User: The target is an S1 RNA binding domain-containing protein from Actinomycetes.

Target sequence: MDEYAWPAGPEVPEPEAVRRSWAETVVALPVGSHVGGEVIGRQRFGVFIRVEGISNAVALAEITAMPRGMELPPLGAHVEGTVIDHAHHNHQVKIRLPV

Starting nanobody, numbered sequentially rather than by an antibody scheme: EVQLVESGGRLVRTGGSLRLSCAASGSLFNNDRLGWFRQAPGKEREVVALINNGDGSTWHADFVKGRFTISRDNAKNTVYLQMNSLKPEDTAVYYCAAIDFLALKDYWGQGTQVTVSS

Structure prediction before any mutation:
């Protein structure tokens, strides 16, 4: 069963910590860089990812940035992708998932 | 007291056209994404189309590509779904949604029924 959930639980970085670290996250993850992590939220529009190796960083892979016909990765799955944008107003790294 | 209100759902024949409207309060209209979802009886709710508040870009599900078009009118805080070449498979309750990526929350209208007869 594919579960839909907003990011929640102890492994999800605190929103305030994400915000405070945002400048460092942007420097560490420039557009075009590789990013990996675990799916911590799954919604019909995309998946939220806890970024591996960087404290307090969250990425979002929207369905618009996934290969056509790709199923949404399940909660807990490891995914890898490429940074395509920085959403400064919500402190999320936007990523594209490969084929 | 923030609301999304859908209108325009009705019975139409196969091959017909219909335009749905979604009136949004100002704060909801400014969310990161606005979109249309649908739910047929006994099925899960699915994404039909999304519009990016920032640059206005749109996305449409493959099952409606070329037939449905999402659009917005900023002066009226309204999102539309133009539905052409309707099929019986398009029969569903259509929901307008606003998605807030910062608050990690979505907002839904009450839905409008679209029924496509053969």

Reply: All structures here, and all verdicts on whether binding rises, falls or holds, are computed rather than measured.

User: Judge the candidate with Ile99→Leu in the binder's CDR3: does binding drop?

Reply: Yes, predicted binding drops sharply. Ile99 rests against the target's Phe45, while the leucine candidate cannot be placed with confidence. The two side chains are equal in size but branch differently, so shape may matter here. The starting design remains the reference.

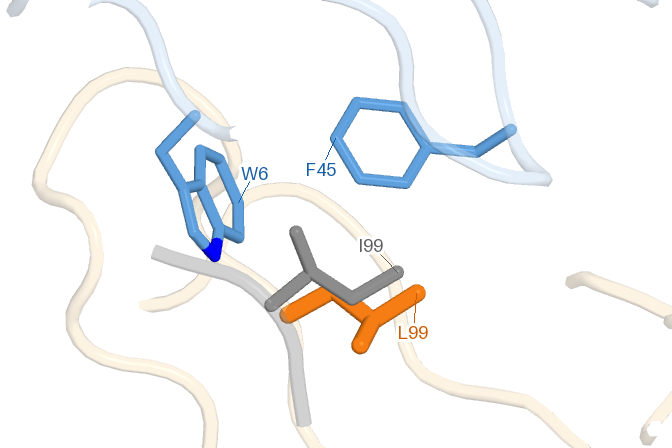
Ile99→Leu, overlaid on the reference pose, with the old side chain gray, the new one orange, and target Trp6 and Phe45 blue. The close-ups each come from a single predicted structure, whose polar contacts are dashed; the text goes by what most predictions agree on, which may be fewer bonds.

User: Does Asp106→Glu, also in CDR3, hold onto the target as well as the reference?

Reply: No, it is predicted to hold on less well. Asp106 lies against the target's Trp6, and no reliable pose emerges with glutamate. The charge is unchanged, which suggests that the extra length is the difficulty.

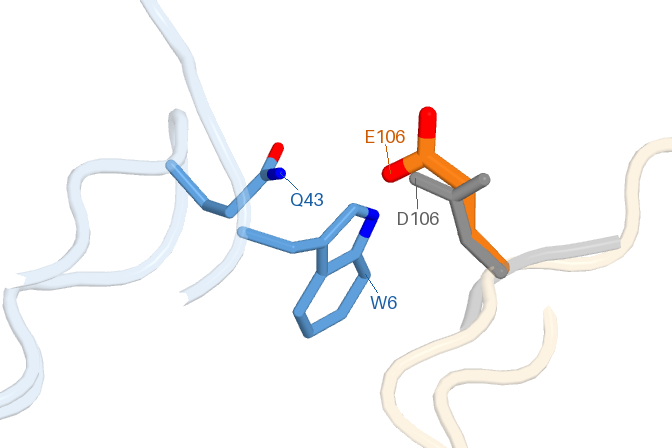
Asp106→Glu beside target Trp6 and Gln43.

User: Would you expect Leu104→Ile in CDR3 to destabilise the complex?

Reply: Yes, the complex is expected to be much less stable. Leu104 nestles against the target's Trp6, Pro7 and Phe48. With isoleucine the pose is uncertain, so it is only an inference that branching next to the backbone suits this hydrophobic patch poorly.

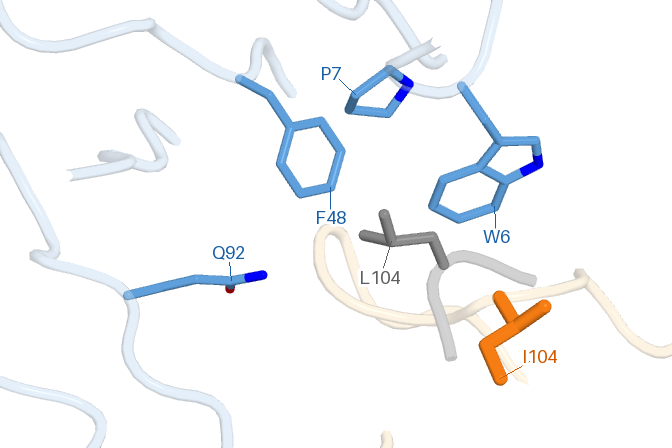
Leu104→Ile, overlaid on the reference pose, with target Trp6, Pro7, Phe48 and Gln92.

User: After the Leu102→His mutation in CDR3, does binding go down?

Reply: No, predicted binding stays about level. Leu102 touches the target's Asn90. Histidine keeps that contact and adds a hydrogen bond to the backbone of target His89, in the same loop. The bond may only repay the cost of taking polar groups out of water. The mutation is not carried forward.

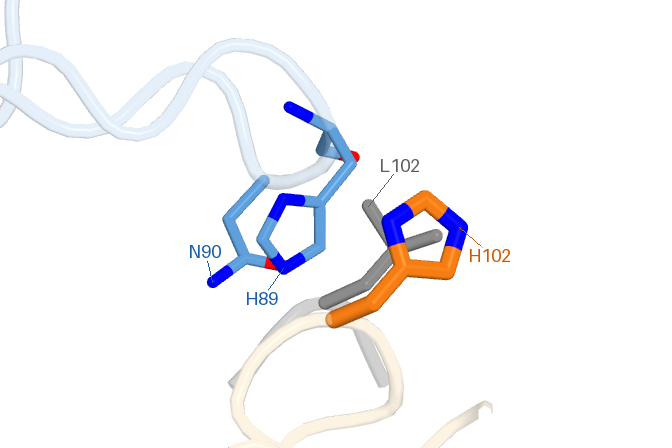
Leu102→His beside target His89 and Asn90.

User: True or false: Leu104→Tyr binds less tightly than the reference.

Reply: False; it is predicted to bind more tightly, and becomes the reference. Tyrosine meets the same target residues as leucine, Trp6, Pro7 and Phe48, and its flat ring plausibly fits their rings better. Elsewhere, binder Asp32 gains a hydrogen bond to target Asn90, binder His60 gains a backbone hydrogen bond to target Arg68, and binder Phe101 reaches target Phe48.

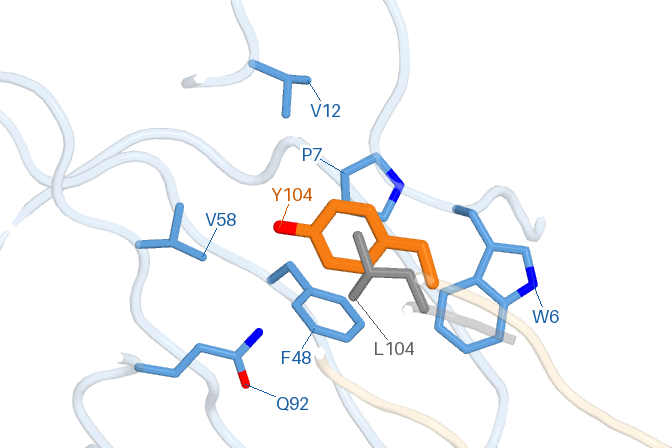
Leu104→Tyr among target Trp6, Pro7, Val12, Phe48, Val58 and Gln92.

User: Give me a call on Leu102→Phe: keep, cut, or indifferent?

Reply: Keep; modelled binding improves. Phenylalanine retains leucine's contact with target Asn90 and extends to target Pro15, while the binder's framework Arg45 picks up packing against target Arg44. The extra buried surface may account for the gain. The reference now carries Phe102 and Tyr104.

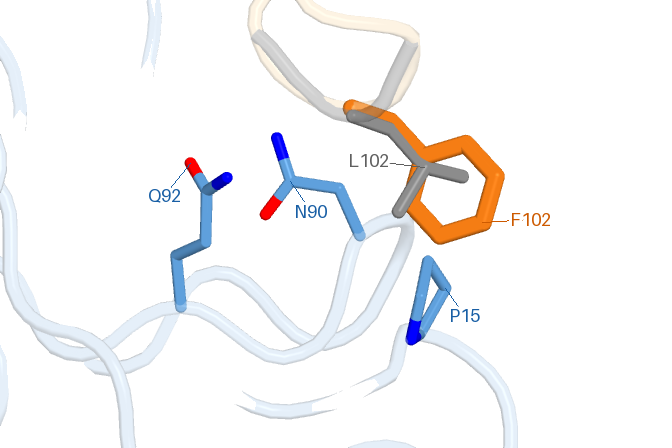
Leu102→Phe with target Pro15, Asn90 and Gln92.

User: Judge Arg33→Tyr in CDR1: does binding drop?

Reply: Yes, computed binding falls steeply. Arg33 forms a salt bridge with Glu62, on a target strand. Tyrosine lies against that glutamate and hydrogen-bonds to it and to target Thr64, but binder Phe101 loses its own contact with the glutamate. Neutral hydrogen bonds from a rigid ring seem a poor substitute for the charge pair.

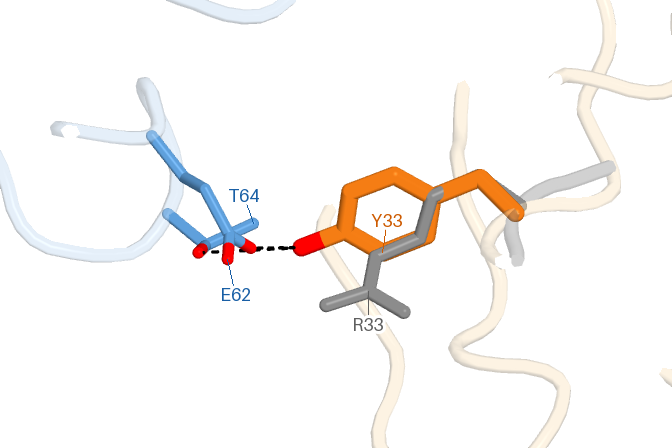
Arg33→Tyr beside target Glu62 and Thr64.

User: With Trp59→Ser in CDR2, does the binder hold on as well as before?

Reply: No, its predicted grip is far weaker. Trp59 covers the target's loop residues Ile63 and Thr64, whereas serine hydrogen-bonds to target Glu62 and Thr64. The pose shifts, and although some contacts form elsewhere, binder Arg45 loses its backbone bond to target Arg44 and binder Val47 parts from that residue too. The broad ring may help seat the whole nanobody.

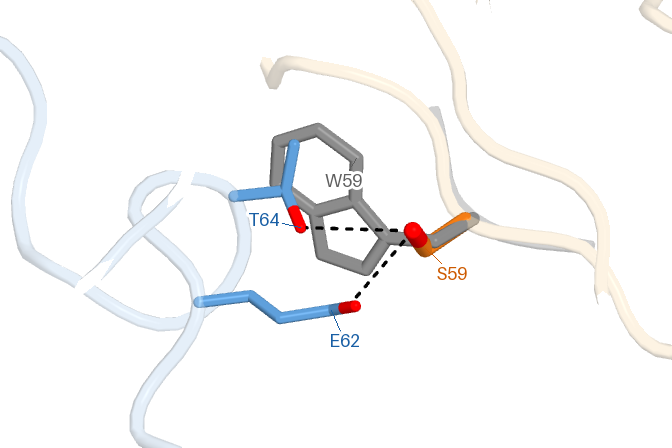
Trp59→Ser, with the old binder overlaid on the new pose, near target Glu62 and Thr64.

User: Would you expect Phe29→Ser in CDR1 to destabilise the complex?

Reply: No, the complex is predicted to be stabilised. Neither side chain makes a steady contact with the target, so the contacts do not explain the gain. Ser29 joins Phe102 and Tyr104 in the reference.

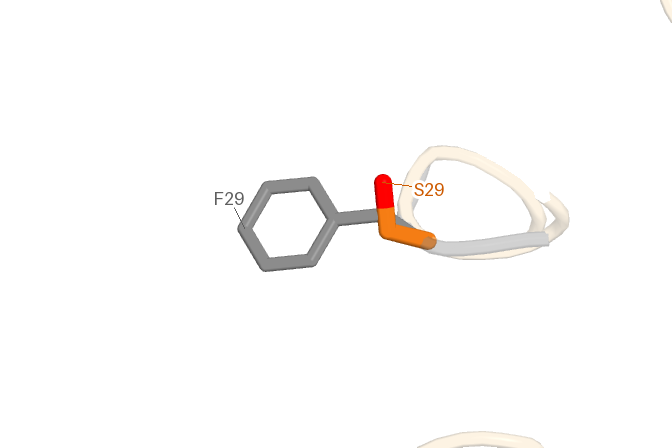
Phe29→Ser, with no target residue near enough to draw.

User: After the Arg33→Met mutation, does binding go down?

Reply: Yes, it goes down in the prediction. Methionine lies against target Phe45 and Glu62 but cannot form the salt bridge. Binder Asn52 gains a hydrogen bond to that glutamate, while the framework loses packing against target Arg44, Ile63 and Arg68. As with tyrosine, giving up the charge appears costly, even though it removes a possible repulsion from the target's nearby Lys94.

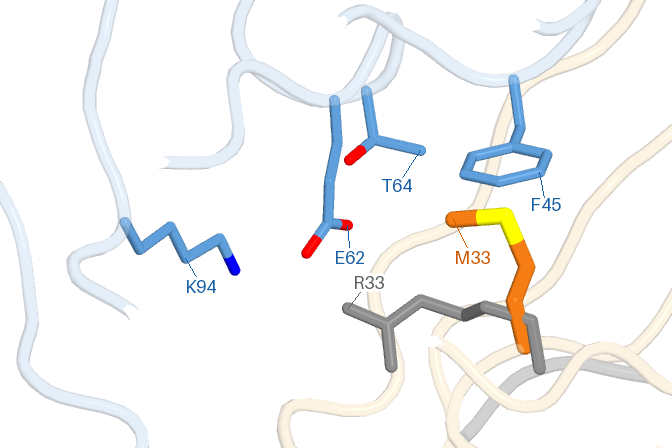
Arg33→Met with target Phe45, Glu62, Thr64 and Lys94.

User: True or false: Leu50→Trp in CDR2 binds less tightly than the reference.

Reply: True; it is modelled to bind far less tightly. Leu50 touches target Ile63. Tryptophan also reaches target Phe45 and Thr64, but binder Val47 loses its contact with Ile63. The larger ring may crowd a spot that leucine already fills well.

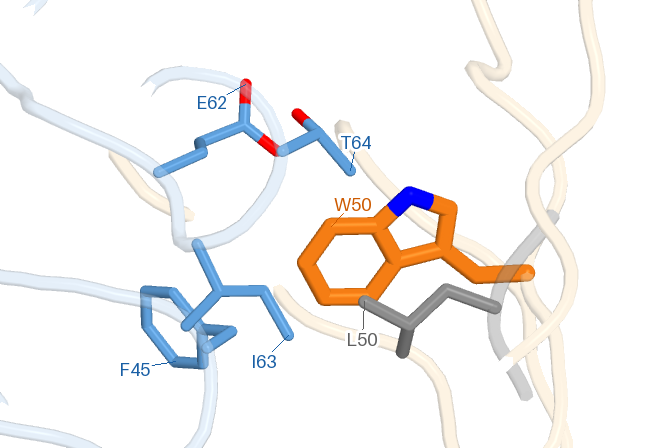
Leu50→Trp among target Phe45, Glu62, Ile63 and Thr64.

User: Give me a call on Trp59→Leu: keep, cut, or indifferent?

Reply: Cut; predicted binding worsens. Leucine keeps the contact with target Thr64 but trades Ile63 for Glu62. The pose moves, bringing some new packing but costing binder Asp32 its hydrogen bonds to target His89 and Asn90. The setback is smaller than with serine, perhaps because leucine replaces part of the ring's hydrophobic surface.

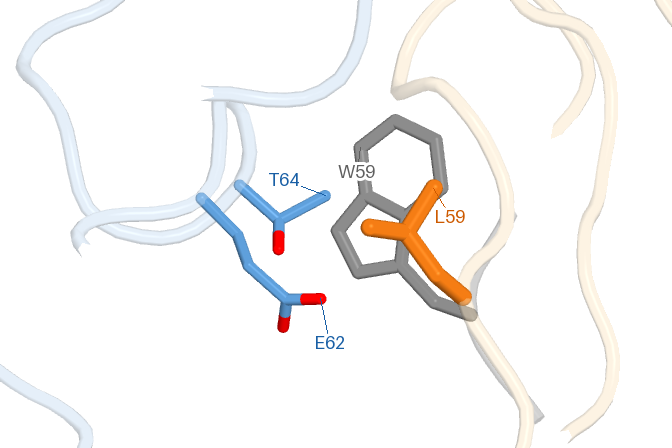
Trp59→Leu, with the old binder overlaid on the new pose, beside target Glu62 and Thr64.

User: Judge Phe101→Trp in CDR3: does binding drop?

Reply: Yes, a large drop is predicted. Phe101 sits against target Phe45, Leu60 and Glu62, with a backbone hydrogen bond to target Gln92. Tryptophan keeps all of these and adds target Phe48 and Lys94, while binder Ile99 loses touch with target Trp6. The contacts alone hardly explain such a loss, though the bigger ring may strain the fit.

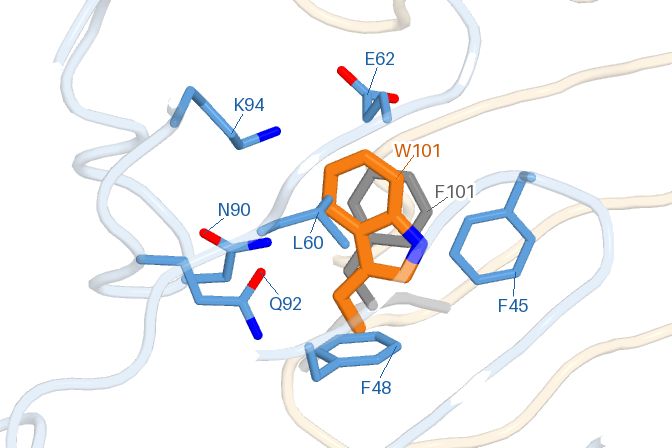
Phe101→Trp among target Phe45, Phe48, Leu60, Glu62, Gln92 and Lys94.

User: Does the Tyr104→Ser candidate hold onto the target as well as the reference?

Reply: No, it is expected to hold on far less well. Tyr104 covers target Trp6, Pro7 and Phe48, and the serine candidate has no dependable pose. A small polar side chain presumably leaves that hydrophobic patch unfilled.

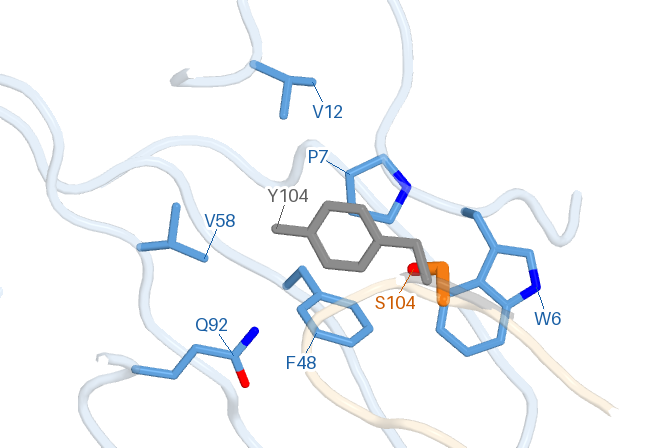
Tyr104→Ser, overlaid on the reference pose, near target Trp6, Pro7 and Phe48.

User: Would you expect Phe101→Arg to destabilise the complex?

Reply: Yes, the modelled complex is less stable. Arginine keeps the contact with target Phe45 and the backbone bond to Gln92, and forms a salt bridge with target Glu62. It no longer rests against target Leu60, however, which suggests that a fitted hydrophobic ring is worth more here than another charge pair.

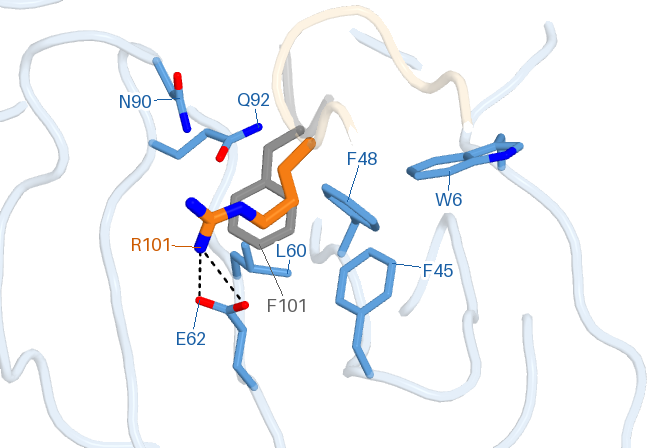
Phe101→Arg with target Phe45, Leu60, Glu62 and Gln92.

User: After the Asp106→Pro mutation, does binding go down?

Reply: Yes, computed binding goes down a long way. Aspartate leans on target Trp6, whereas the proline candidate cannot be positioned reliably. Proline restricts the backbone and may distort CDR3. Together with the glutamate result, this suggests a position sensitive to geometry.

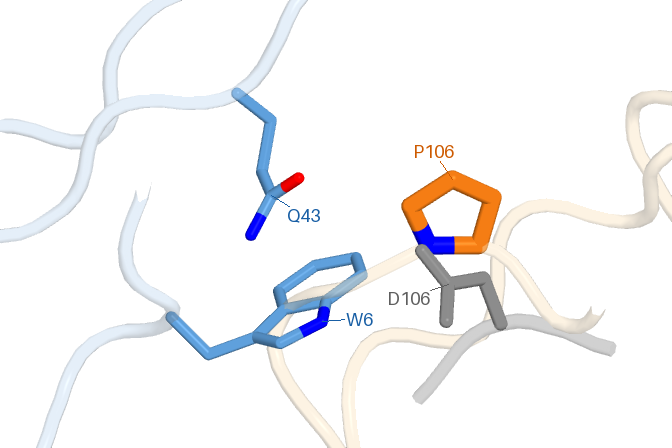
Asp106→Pro, overlaid on the reference pose, beside target Trp6 and Gln43.

User: True or false: Trp59→Val binds less tightly than the reference.

Reply: True; its predicted binding is much weaker. Valine touches target Thr64 but not Ile63, and binder Val47 loses target Arg44. Serine and leucine give up those same contacts, so tryptophan's reach probably matters, with the shorter replacements faring worst.

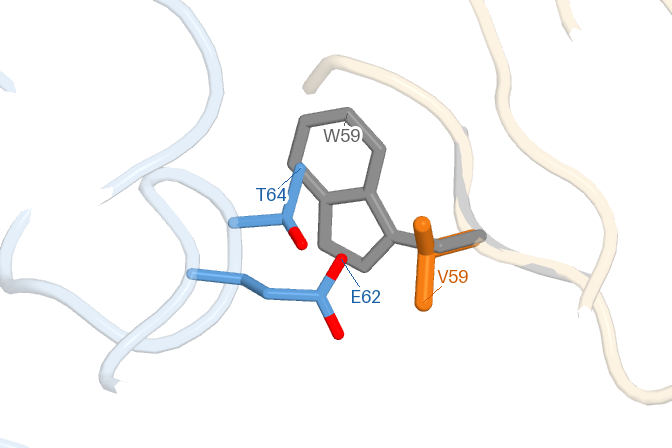
Trp59→Val, with the old binder overlaid on the new pose, next to target Glu62 and Thr64.

User: Give me a call on Tyr104→Arg: keep, cut, or indifferent?

Reply: Cut; modelled binding worsens greatly. No trustworthy pose shows what replaces tyrosine's packing against target Trp6, Pro7 and Phe48. Arginine is large, but its flexible, charged side chain is probably a poor match for these nonpolar rings.

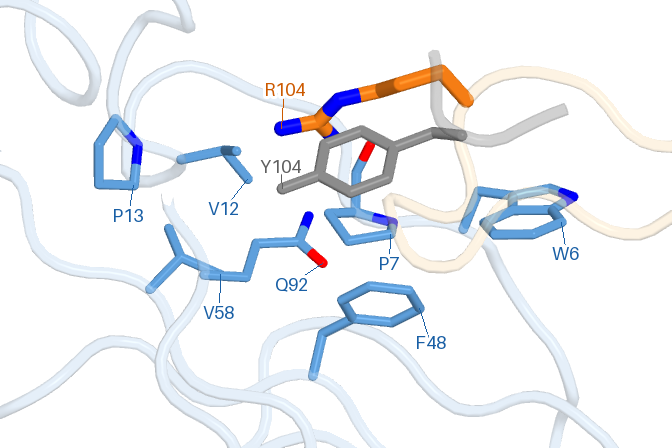
Tyr104→Arg, overlaid on the reference pose, with target Trp6, Pro7, Pro13 and Phe48.

User: Judge Phe102→Gly: does binding drop?

Reply: No, predicted binding climbs, and this candidate becomes the reference. Phe102 lies against target Pro15 and Asn90, while glycine only grazes Asn90 and Gln92, and binder Asp32 loses its hydrogen bond to Asn90. The contacts do not explain the gain. Since phenylalanine outperforms leucine, smaller is not simply better here; glycine may help in a separate way, by freeing the loop's backbone.

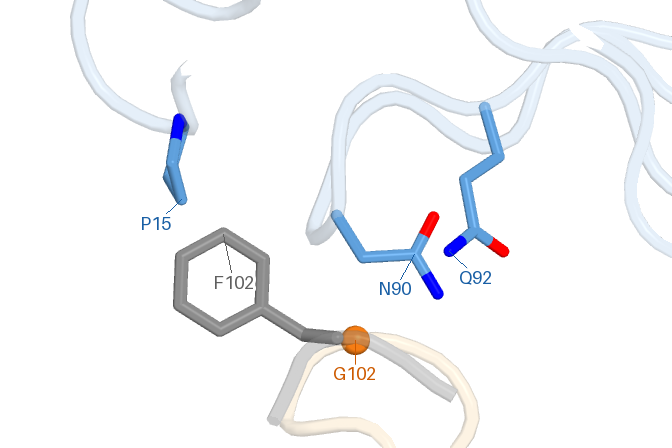
Phe102→Gly beside target Pro15, Asn90 and Gln92.

User: Which candidate is best overall?

Reply: The one carrying Phe29→Ser + Leu102→Gly + Leu104→Tyr relative to the start. It is predicted to bind far better than the starting design, and its interface is modelled with confidence.

Its sequence: EVQLVESGGRLVRTGGSLRLSCAASGSLSNNDRLGWFRQAPGKEREVVALINNGDGSTWHADFVKGRFTISRDNAKNTVYLQMNSLKPEDTAVYYCAAIDFGAYKDYWGQGTQVTVSS

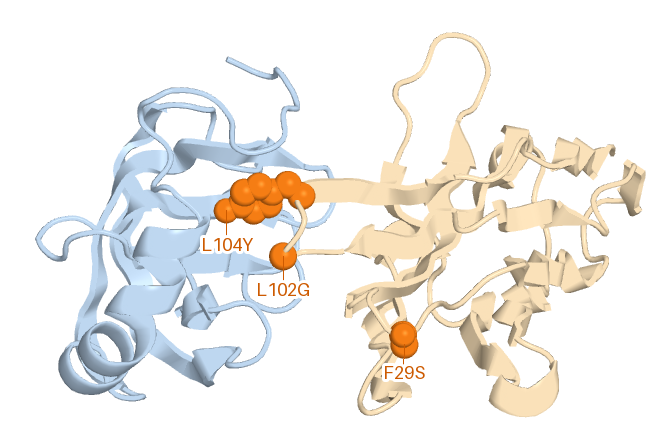
The whole final complex, with the target pale blue, the binder pale orange and the side chains that differ from the start as orange spheres.

User: What does this target want from a binder?

Reply: The predictions favor closely fitted packing from CDR3: a tyrosine ring at 104 against target Trp6, Pro7 and Phe48, phenylalanine at 101 against target Phe45, Leu60 and Glu62, isoleucine at 99 on target Phe45, and a short aspartate at 106 beside target Trp6.

They also favor a positive arginine at binder position 33 to pair with target Glu62, and a medium-sized leucine at 50 with a broad tryptophan at 59 over the target's Ile63 loop. The framework contributes too, though no candidate tests it: binder Phe37, Arg45 and Val47 gather around target Arg44, and binder Asp62 forms a salt bridge with target Arg68. Serine at binder position 29 and glycine at 102 are preferred despite making little or no contact.

On the binder, the predictions argue against removing the charge at 33, shrinking 59, putting tryptophan at 50 or 101, and placing arginine at 101 or either arginine or serine at 104. They also disfavor glutamate or proline at 106, and even swaps between leucine and isoleucine at 99 and 104. Matching the target's shape appears to matter more than adding contacts.